Researcher: The target is a DRBM domain-containing protein from the fungus Coniophora puteana, possibly just one domain. Its sequence is: MAEKKLPLHQAQNTGMPNGQHNKMDLNNFLQSLPNGSLLKASGASWGMAEKGPDHDRIWRATLTIAGRTWHGEARTKRDAEDVAAAEALAALKNQ

The starting antibody Fv is: VH: QVQLQESGPGLVAPSQSLSITCTVSGFWLPPDFDNWVRQPPGKGLEWLGMIVKNGNKLYNSALKSRLSISKDNSKSQVFLKMNSLHTDDTARYYCARIGPPRSNYWGQGTTVTVSS VL: DIVLTQSPASLSASVGETVTITCRASGNHWGEFAWYQQKQGKSPQLLVYYTETLVDGVPSRFSGSGSGTQYSLKINSLQPDDFGSYYCQHELFEFTFGGGTKLEIK

Computed backbone of the complex, before any changes:
């Protein structure tokens, strides 16, 4: 089946060629929720930490929504956030 | 240790407004959710609303038109206002830091009686 | 709007018995459930959060379970200290308490 990924219609609608845009998709998902929703009212809160030496630097993004947290690590802050956002989207949409 | 204490008017006439203050003391942790909950005599808990850490507010939909929640972080205070009181609003009013994942701080509650 | 239907509304049981309190959510909404205990004349206290996770210090004879619209709190081997009222709460959409269950020990 469409077994391990976002539903087919969502996976086909990425919005940007060859790029990751999970932070934007997360923001859009939260904005689509009813105004009485705790998830929408809480919104996304971001933290960022640096790891490793300058020539091998890794960024760790921490995403918090309604007391739940997700993390992403990558070579850039933007990509670290996109990893965390992807994990949050998967969790929140699979509930 | 964090402690919450409600301060309210005790007795209020119908059609008037209720104002209750929650004062937070002790070791201050940044709260995610500051809630108001009430309990009429002999009845269950009724969630009234919350103010989220980011300043956003969420209200019980049945009571939303009569409720206002605000906070003053410099004074460590959270405020509840409820307009157009009915005798059915007689209850013990709690402030509480509750919400996901496991926040569990309650005040002792303050009784408000709505009566002529 | 989410309505939580909690049953039974009251329950009498003997020390040593096992009881189950249930909470049904209106509609098919995902979220997290919490359970609170309130002893006579006291403020409520959290027992279970995240549907199944016990607060530190809560005896292991308490357990939470459920998914979808059906959630339960089970108390094995009731003790005298367990009587009081119990409330379920839905957390991710509208904060809503169930109507409560009064547990009286025979």

Where does it sit?

Modeller: Against the target's helical Leu38, Leu39, Ala41, Ser42 and Leu92, loop residues Gly36, Ala66, Gly67 and Gln95, and Arg68 on a strand. Every structure and outcome here is computed, not measured. Numbering runs sequentially along each chain.

Researcher: Heavy-chain Leu58 packs on target Gly36 and Leu38, and light-chain Glu32 forms a salt bridge with target Arg68. Is L58G with E32Q a predicted gain in affinity?

Modeller: No, predicted affinity falls sharply, and no reliable pose emerges. Glycine removes a hydrophobic side chain and glutamine a charge, so either could be responsible.

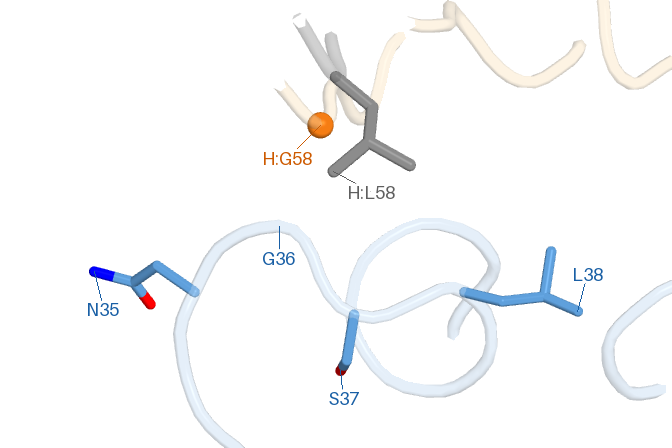
Heavy-chain L58G near target Gly36 and Leu38, with the old side chain gray, the new one orange and target residues blue. Here and below, any dashes link polar atoms that lie close in one sampled model; the text follows the consensus of the predictions, so the two can differ.

Researcher: Light-chain Trp30 rests on target Leu92 and Gln95. Does the antibody bind better with W30F and, at the salt bridge, light-chain E32Y?

Modeller: No, it is predicted to bind worse, with an uncertain placement. The smaller ring or the lost charge might explain it.

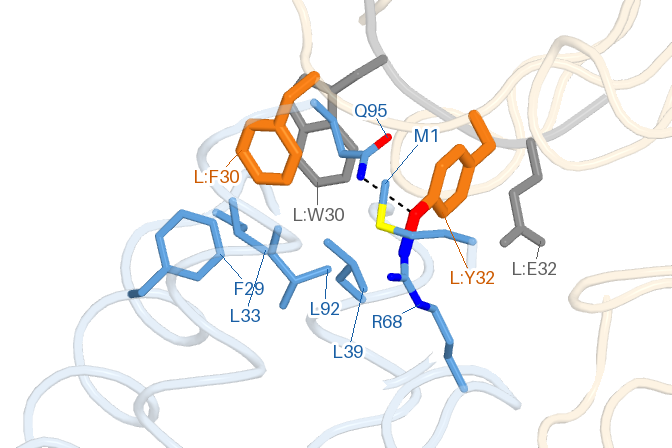
Light-chain W30F and E32Y near target Leu39, Arg68, Leu92 and Gln95.

Researcher: Heavy-chain Asn54 hydrogen-bonds to the backbone of target Ala41 and Ser42. Light-chain Leu92 makes backbone bonds with target Leu38 and Leu39 and packs on the latter. Do N54L and L92N reduce affinity?

Modeller: Yes, greatly, in the prediction, and the pose is unresolved. Leucine's side chain cannot hydrogen-bond, while asparagine probably suits a greasy patch poorly.

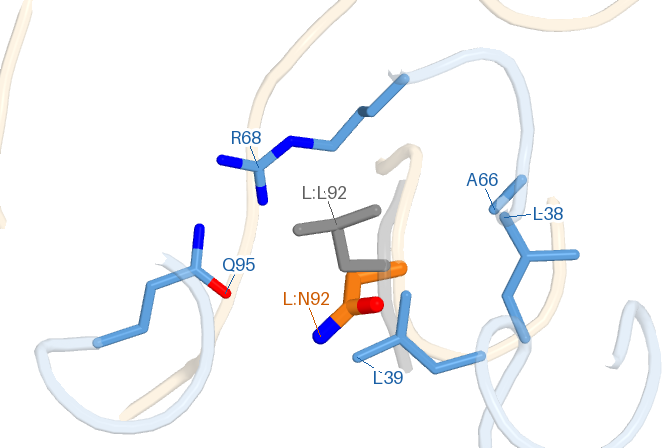
Light-chain L92N near target Leu38, Leu39 and Ala66.

Researcher: Light-chain Glu91 grazes target Leu38. Is E91W, with L92V at the neighbouring leucine, a gain?

Modeller: No, predicted affinity drops, leaving no dependable structure. Tryptophan may crowd the site, or valine may fall short of target Leu39.

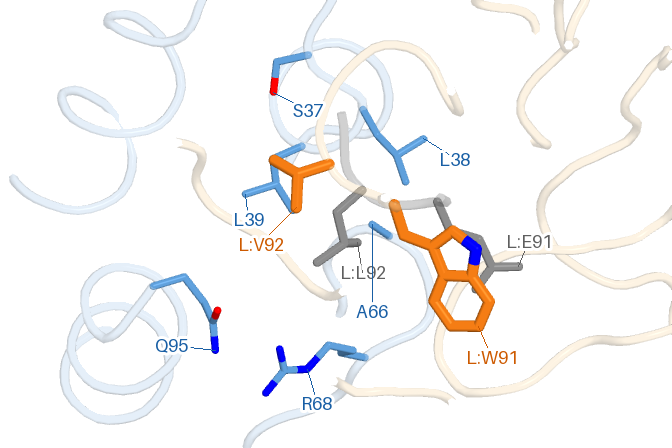
Light-chain E91W and L92V near target Leu38 and Leu39.

Researcher: Light-chain Phe95 and heavy-chain Leu58 both pack on target Leu38. Is binding better with F95P and L58E?

Modeller: No, it is computed to be far worse, with no settled pose. A charge beside that leucine could be costly, and proline could distort its loop.

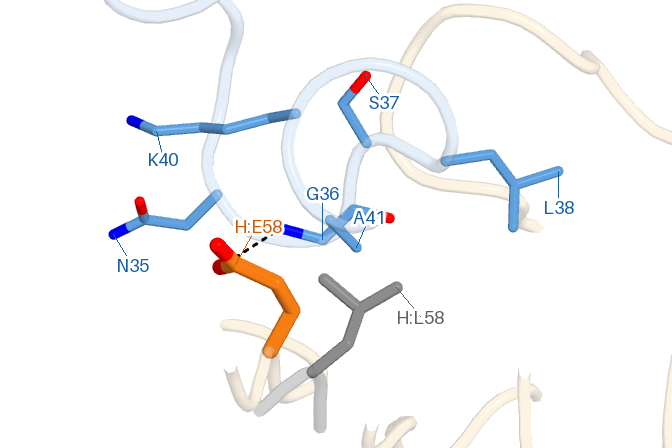
Heavy-chain L58E near target Gly36, Leu38 and Lys40.

Researcher: Heavy-chain Pro100 lies against target Leu38 and Ala66. Does P100F, with heavy-chain L58W, reduce affinity?

Modeller: Yes, the predicted loss is large. There is no trustworthy pose, but two bulky rings may overfill the space around target Leu38.

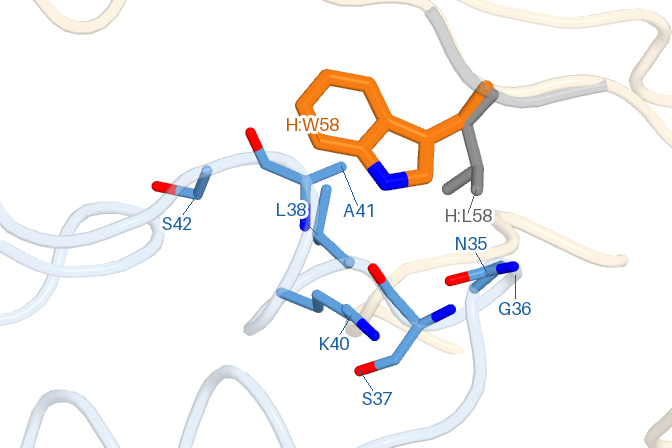
Heavy-chain L58W, laid onto the earlier design's pose, near target Gly36, Leu38 and Ala41.

Researcher: Heavy-chain Asp32 brushes target Gly67, and heavy-chain Phe33 covers target Leu38 and Ala66. Are D32E and F33I a gain?

Modeller: No, modelled affinity declines and the placement is unclear. Isoleucine may be a poor substitute for the flat ring, though the longer acid could also matter.

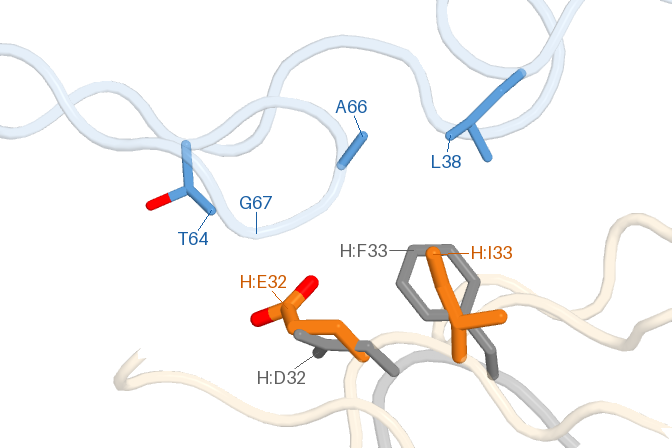
Heavy-chain D32E and F33I near target Leu38, Ala66 and Gly67.

Researcher: Heavy-chain Val52 only skims target Ala41 and Ser42. Is binding better with V52S plus light-chain W30F?

Modeller: No, the prediction is far worse, without a reliable pose. Both shed nonpolar surface, which may loosen the fit.

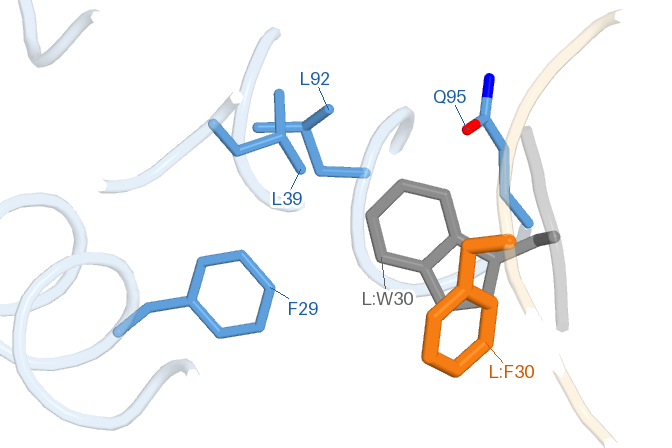
Light-chain W30F, laid onto the earlier design's pose, near target Leu39, Leu92 and Gln95.

Researcher: Light-chain Glu32 pairs with target Arg68, and light-chain Leu92 sits on target Leu39. Do E32Y and L92Y reduce affinity?

Modeller: No, they raise predicted affinity greatly, and this mutant becomes the current lead. Tyr32 packs on target Arg68 and hydrogen-bonds to it. Tyr92 spans target Leu38, Leu39 and Ala66 and bonds to Ala66's backbone, keeping the backbone link to Leu38 but not Leu39.

Elsewhere, light-chain Tyr50 bonds to target Gly67's backbone, and light-chain Phe93 and Glu94 engage target Gly36, while heavy-chain Pro101 leaves Gly67. Tyrosine's ring and hydroxyl plausibly suit this mix of greasy and polar groups. Neither mutation earns the credit alone, and E32Y fared worse alongside W30F.

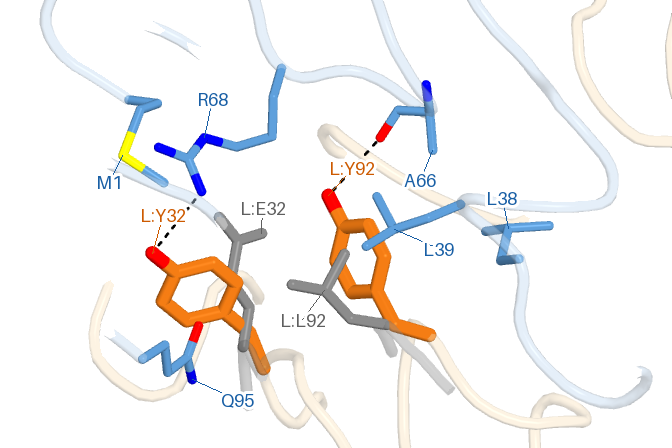
Light-chain E32Y and L92Y near target Leu38, Leu39, Ala66 and Arg68.

Researcher: In the current lead, heavy-chain Asn56 packs on target Ala41 and bonds to its backbone. Light-chain Phe93 lies over target Pro34, Gly36 and Ser37. Are N56T and F93G a gain?

Modeller: No, predicted affinity plunges and the pose is uncertain. Threonine may not reach that backbone, and glycine leaves the target loop uncovered.

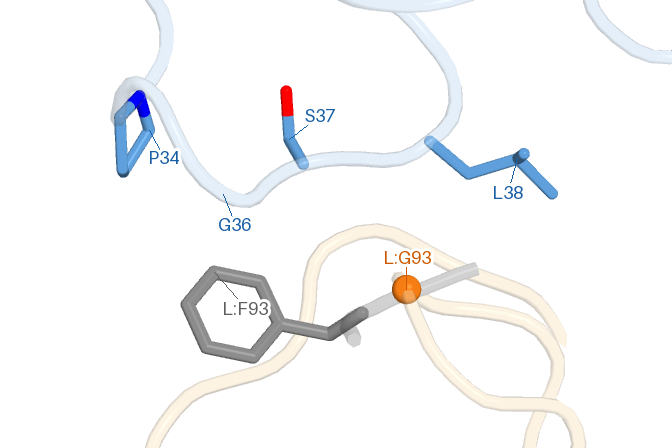
Light-chain F93G near target Pro34, Gly36 and Ser37.

Researcher: Is binding better with heavy-chain N56L and light-chain Y32Q, replacing the tyrosine on target Arg68?

Modeller: No, it is expected to be much worse, with no convincing arrangement. Losing the amide's hydrogen bond or the ring's packing could account for it.

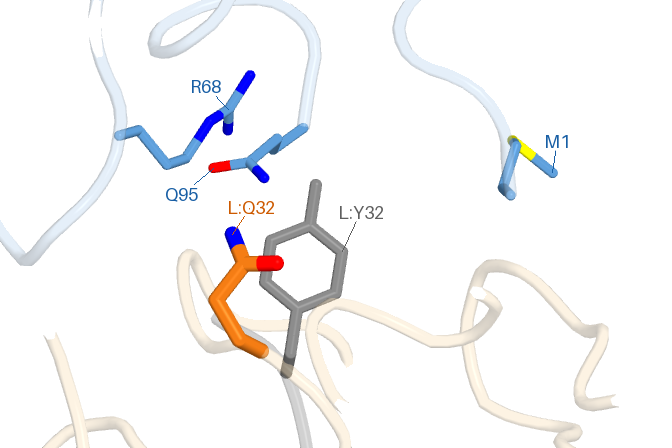
Light-chain Y32Q near target Arg68 and Gln95.

Researcher: Light-chain Trp30 now touches target Leu39, Arg68, Leu92 and Gln95, hydrogen-bonding to the last. Does W30F with heavy-chain N56T reduce affinity?

Modeller: Yes, steeply, by the prediction, and no pose is dependable. Phenylalanine lacks tryptophan's breadth and ring NH, but N56T may contribute too.

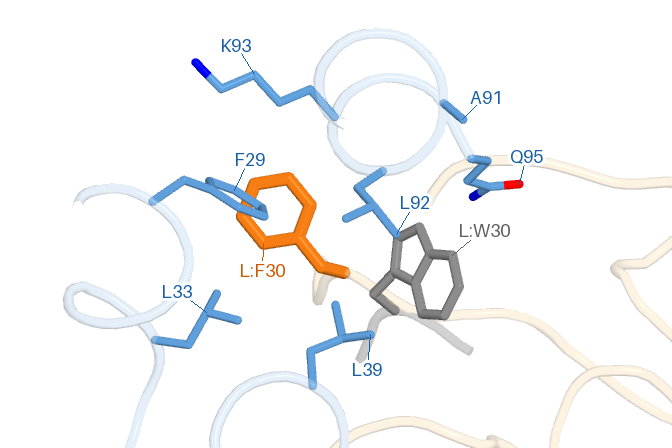
Light-chain W30F near target Leu39, Ala91, Leu92 and Gln95.

Researcher: Heavy-chain Trp28 has no lasting target contact, and light-chain Glu91 hardly meets target Leu38. Are W28S and E91L a gain?

Modeller: No, computed affinity is far lower. Ser28 stays clear and Leu91 packs on target Leu38, but light-chain Tyr92 loses its packing there. Light-chain Trp30 also leaves target Leu92, and Tyr32 loses its bond to target Arg68. Leu91 may displace its neighbours, or Trp28 may support its own loop.

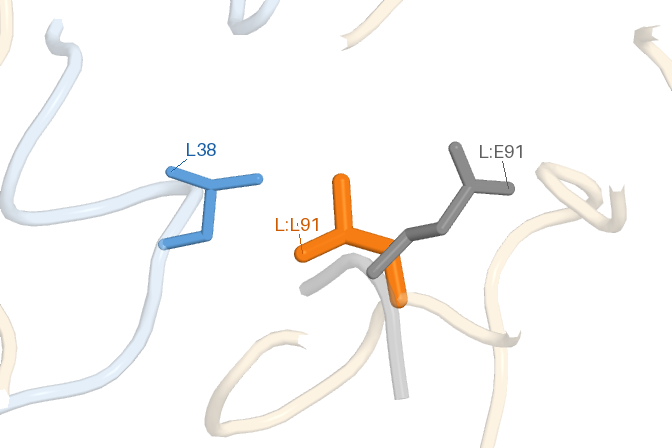
Light-chain E91L near target Leu38.

Researcher: Is binding better with light-chain E91L and W30F together?

Modeller: No, far worse in the prediction. Leu91 again packs on target Leu38, while Phe30 keeps only packing on target Leu39 and a backbone bond to Arg68. The heavy chain gains contacts with target Ser37 and Gly67, but its Pro100 leaves Leu38, and light-chain Tyr32 and Tyr50 lose their hydrogen bonds. Both E91L mutants lose the Tyr32 bond, suggesting that leucine disturbs the fit.

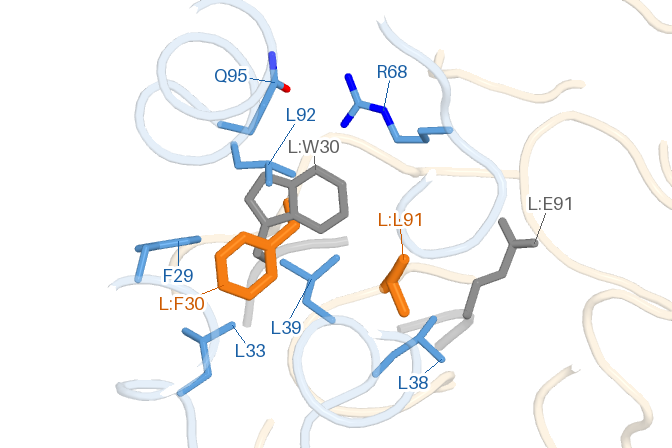
Light-chain W30F and E91L near target Leu38, Leu39, Arg68 and Leu92.

Researcher: Does light-chain W30F with F93G, at the ring over target Gly36, reduce affinity?

Modeller: Yes, the modelled drop is large, with no secure placement. Trimming two aromatic contacts probably sacrifices too much packing.

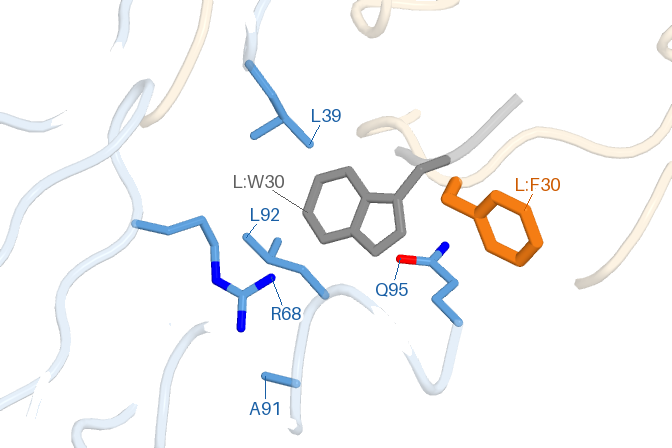
Light-chain W30F, laid onto the earlier design's pose, near target Leu39, Arg68, Leu92 and Gln95.

Researcher: Light-chain Tyr32 and Tyr92 bond to target Arg68 and Ala66 respectively. Are Y32F and Y92L a gain?

Modeller: No, predicted affinity falls a long way. Phe32 still packs on target Arg68 but cannot bond to it, and Leu92 holds only target Leu39. Heavy-chain Pro101 regains target Gly67, but light-chain Trp30 leaves Arg68 and the contacts of light-chain Phe93 and Glu94 with target Gly36 disappear. A ring at 32 seems insufficient without the two hydroxyls or the larger residue at 92.

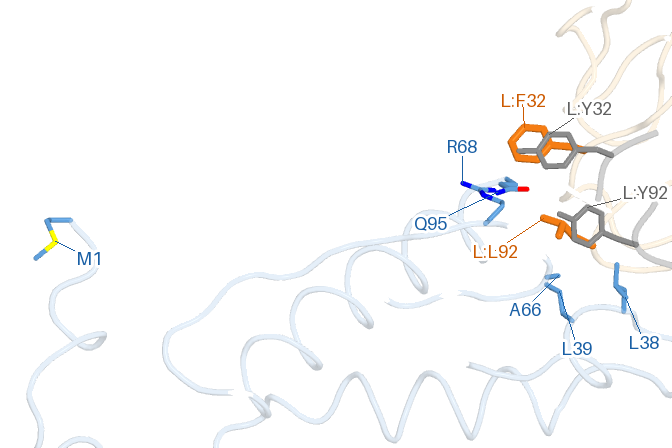
Light-chain Y32F and Y92L near target Leu38, Leu39, Ala66 and Arg68.

Researcher: Heavy-chain Arg102 makes no persistent target contact, and light-chain Phe95 packs on target Leu38. Is binding better with R102G and F95Q?

Modeller: Yes, it is predicted to be better, and this mutant becomes the current lead. Gly102 stays off the target and Gln95 only grazes its Leu38, so these contacts don't explain the gain.

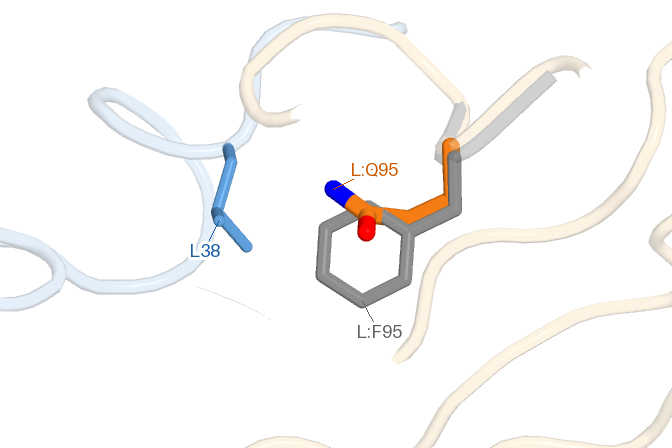
Light-chain F95Q near target Leu38.

Researcher: Which design is best overall?

Modeller: That one, carrying light-chain E32Y, L92Y and F95Q with heavy-chain R102G. It is predicted to bind far better than the start, with moderate confidence in the interface. Its sequence is: VH: QVQLQESGPGLVAPSQSLSITCTVSGFWLPPDFDNWVRQPPGKGLEWLGMIVKNGNKLYNSALKSRLSISKDNSKSQVFLKMNSLHTDDTARYYCARIGPPGSNYWGQGTTVTVSS VL: DIVLTQSPASLSASVGETVTITCRASGNHWGYFAWYQQKQGKSPQLLVYYTETLVDGVPSRFSGSGSGTQYSLKINSLQPDDFGSYYCQHEYFEQTFGGGTKLEIK

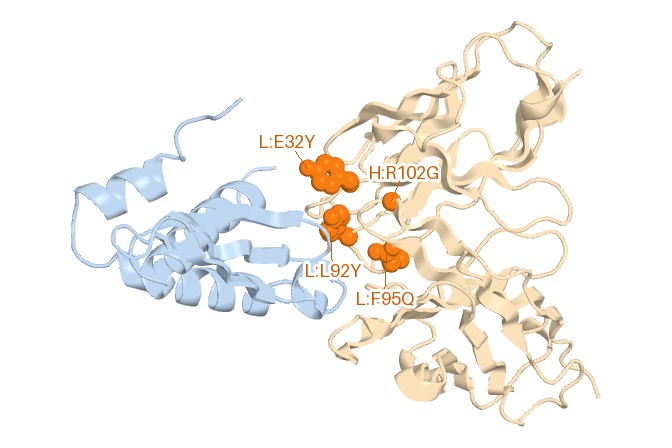
The final complex, with the target pale blue, the antibody pale orange and side chains that differ from the start as orange spheres.

Researcher: What does this target want from a binder?

Modeller: The predictions favor nonpolar packing around target Leu38, from heavy-chain Phe33, Met50, Leu58 and Pro100 and light-chain Tyr92. They favor tyrosines at light-chain 32, 50 and 92, which combine packing with hydrogen bonds to target Arg68 and the Gly67 and Ala66 backbone. They also favor heavy-chain asparagines at 54 and 56 for the backbone around target Ala41, light-chain Phe93 over the target's Gly36 loop, and broad light-chain Trp30 across target Leu39, Arg68, Leu92 and Gln95.

They argue against shrinking those aromatics, replacing those asparagines, putting glycine, glutamate or tryptophan at heavy-chain 58, or adding hydrophobic bulk at light-chain 91. Every mutant pairs two mutations, so each single-position preference remains an inference.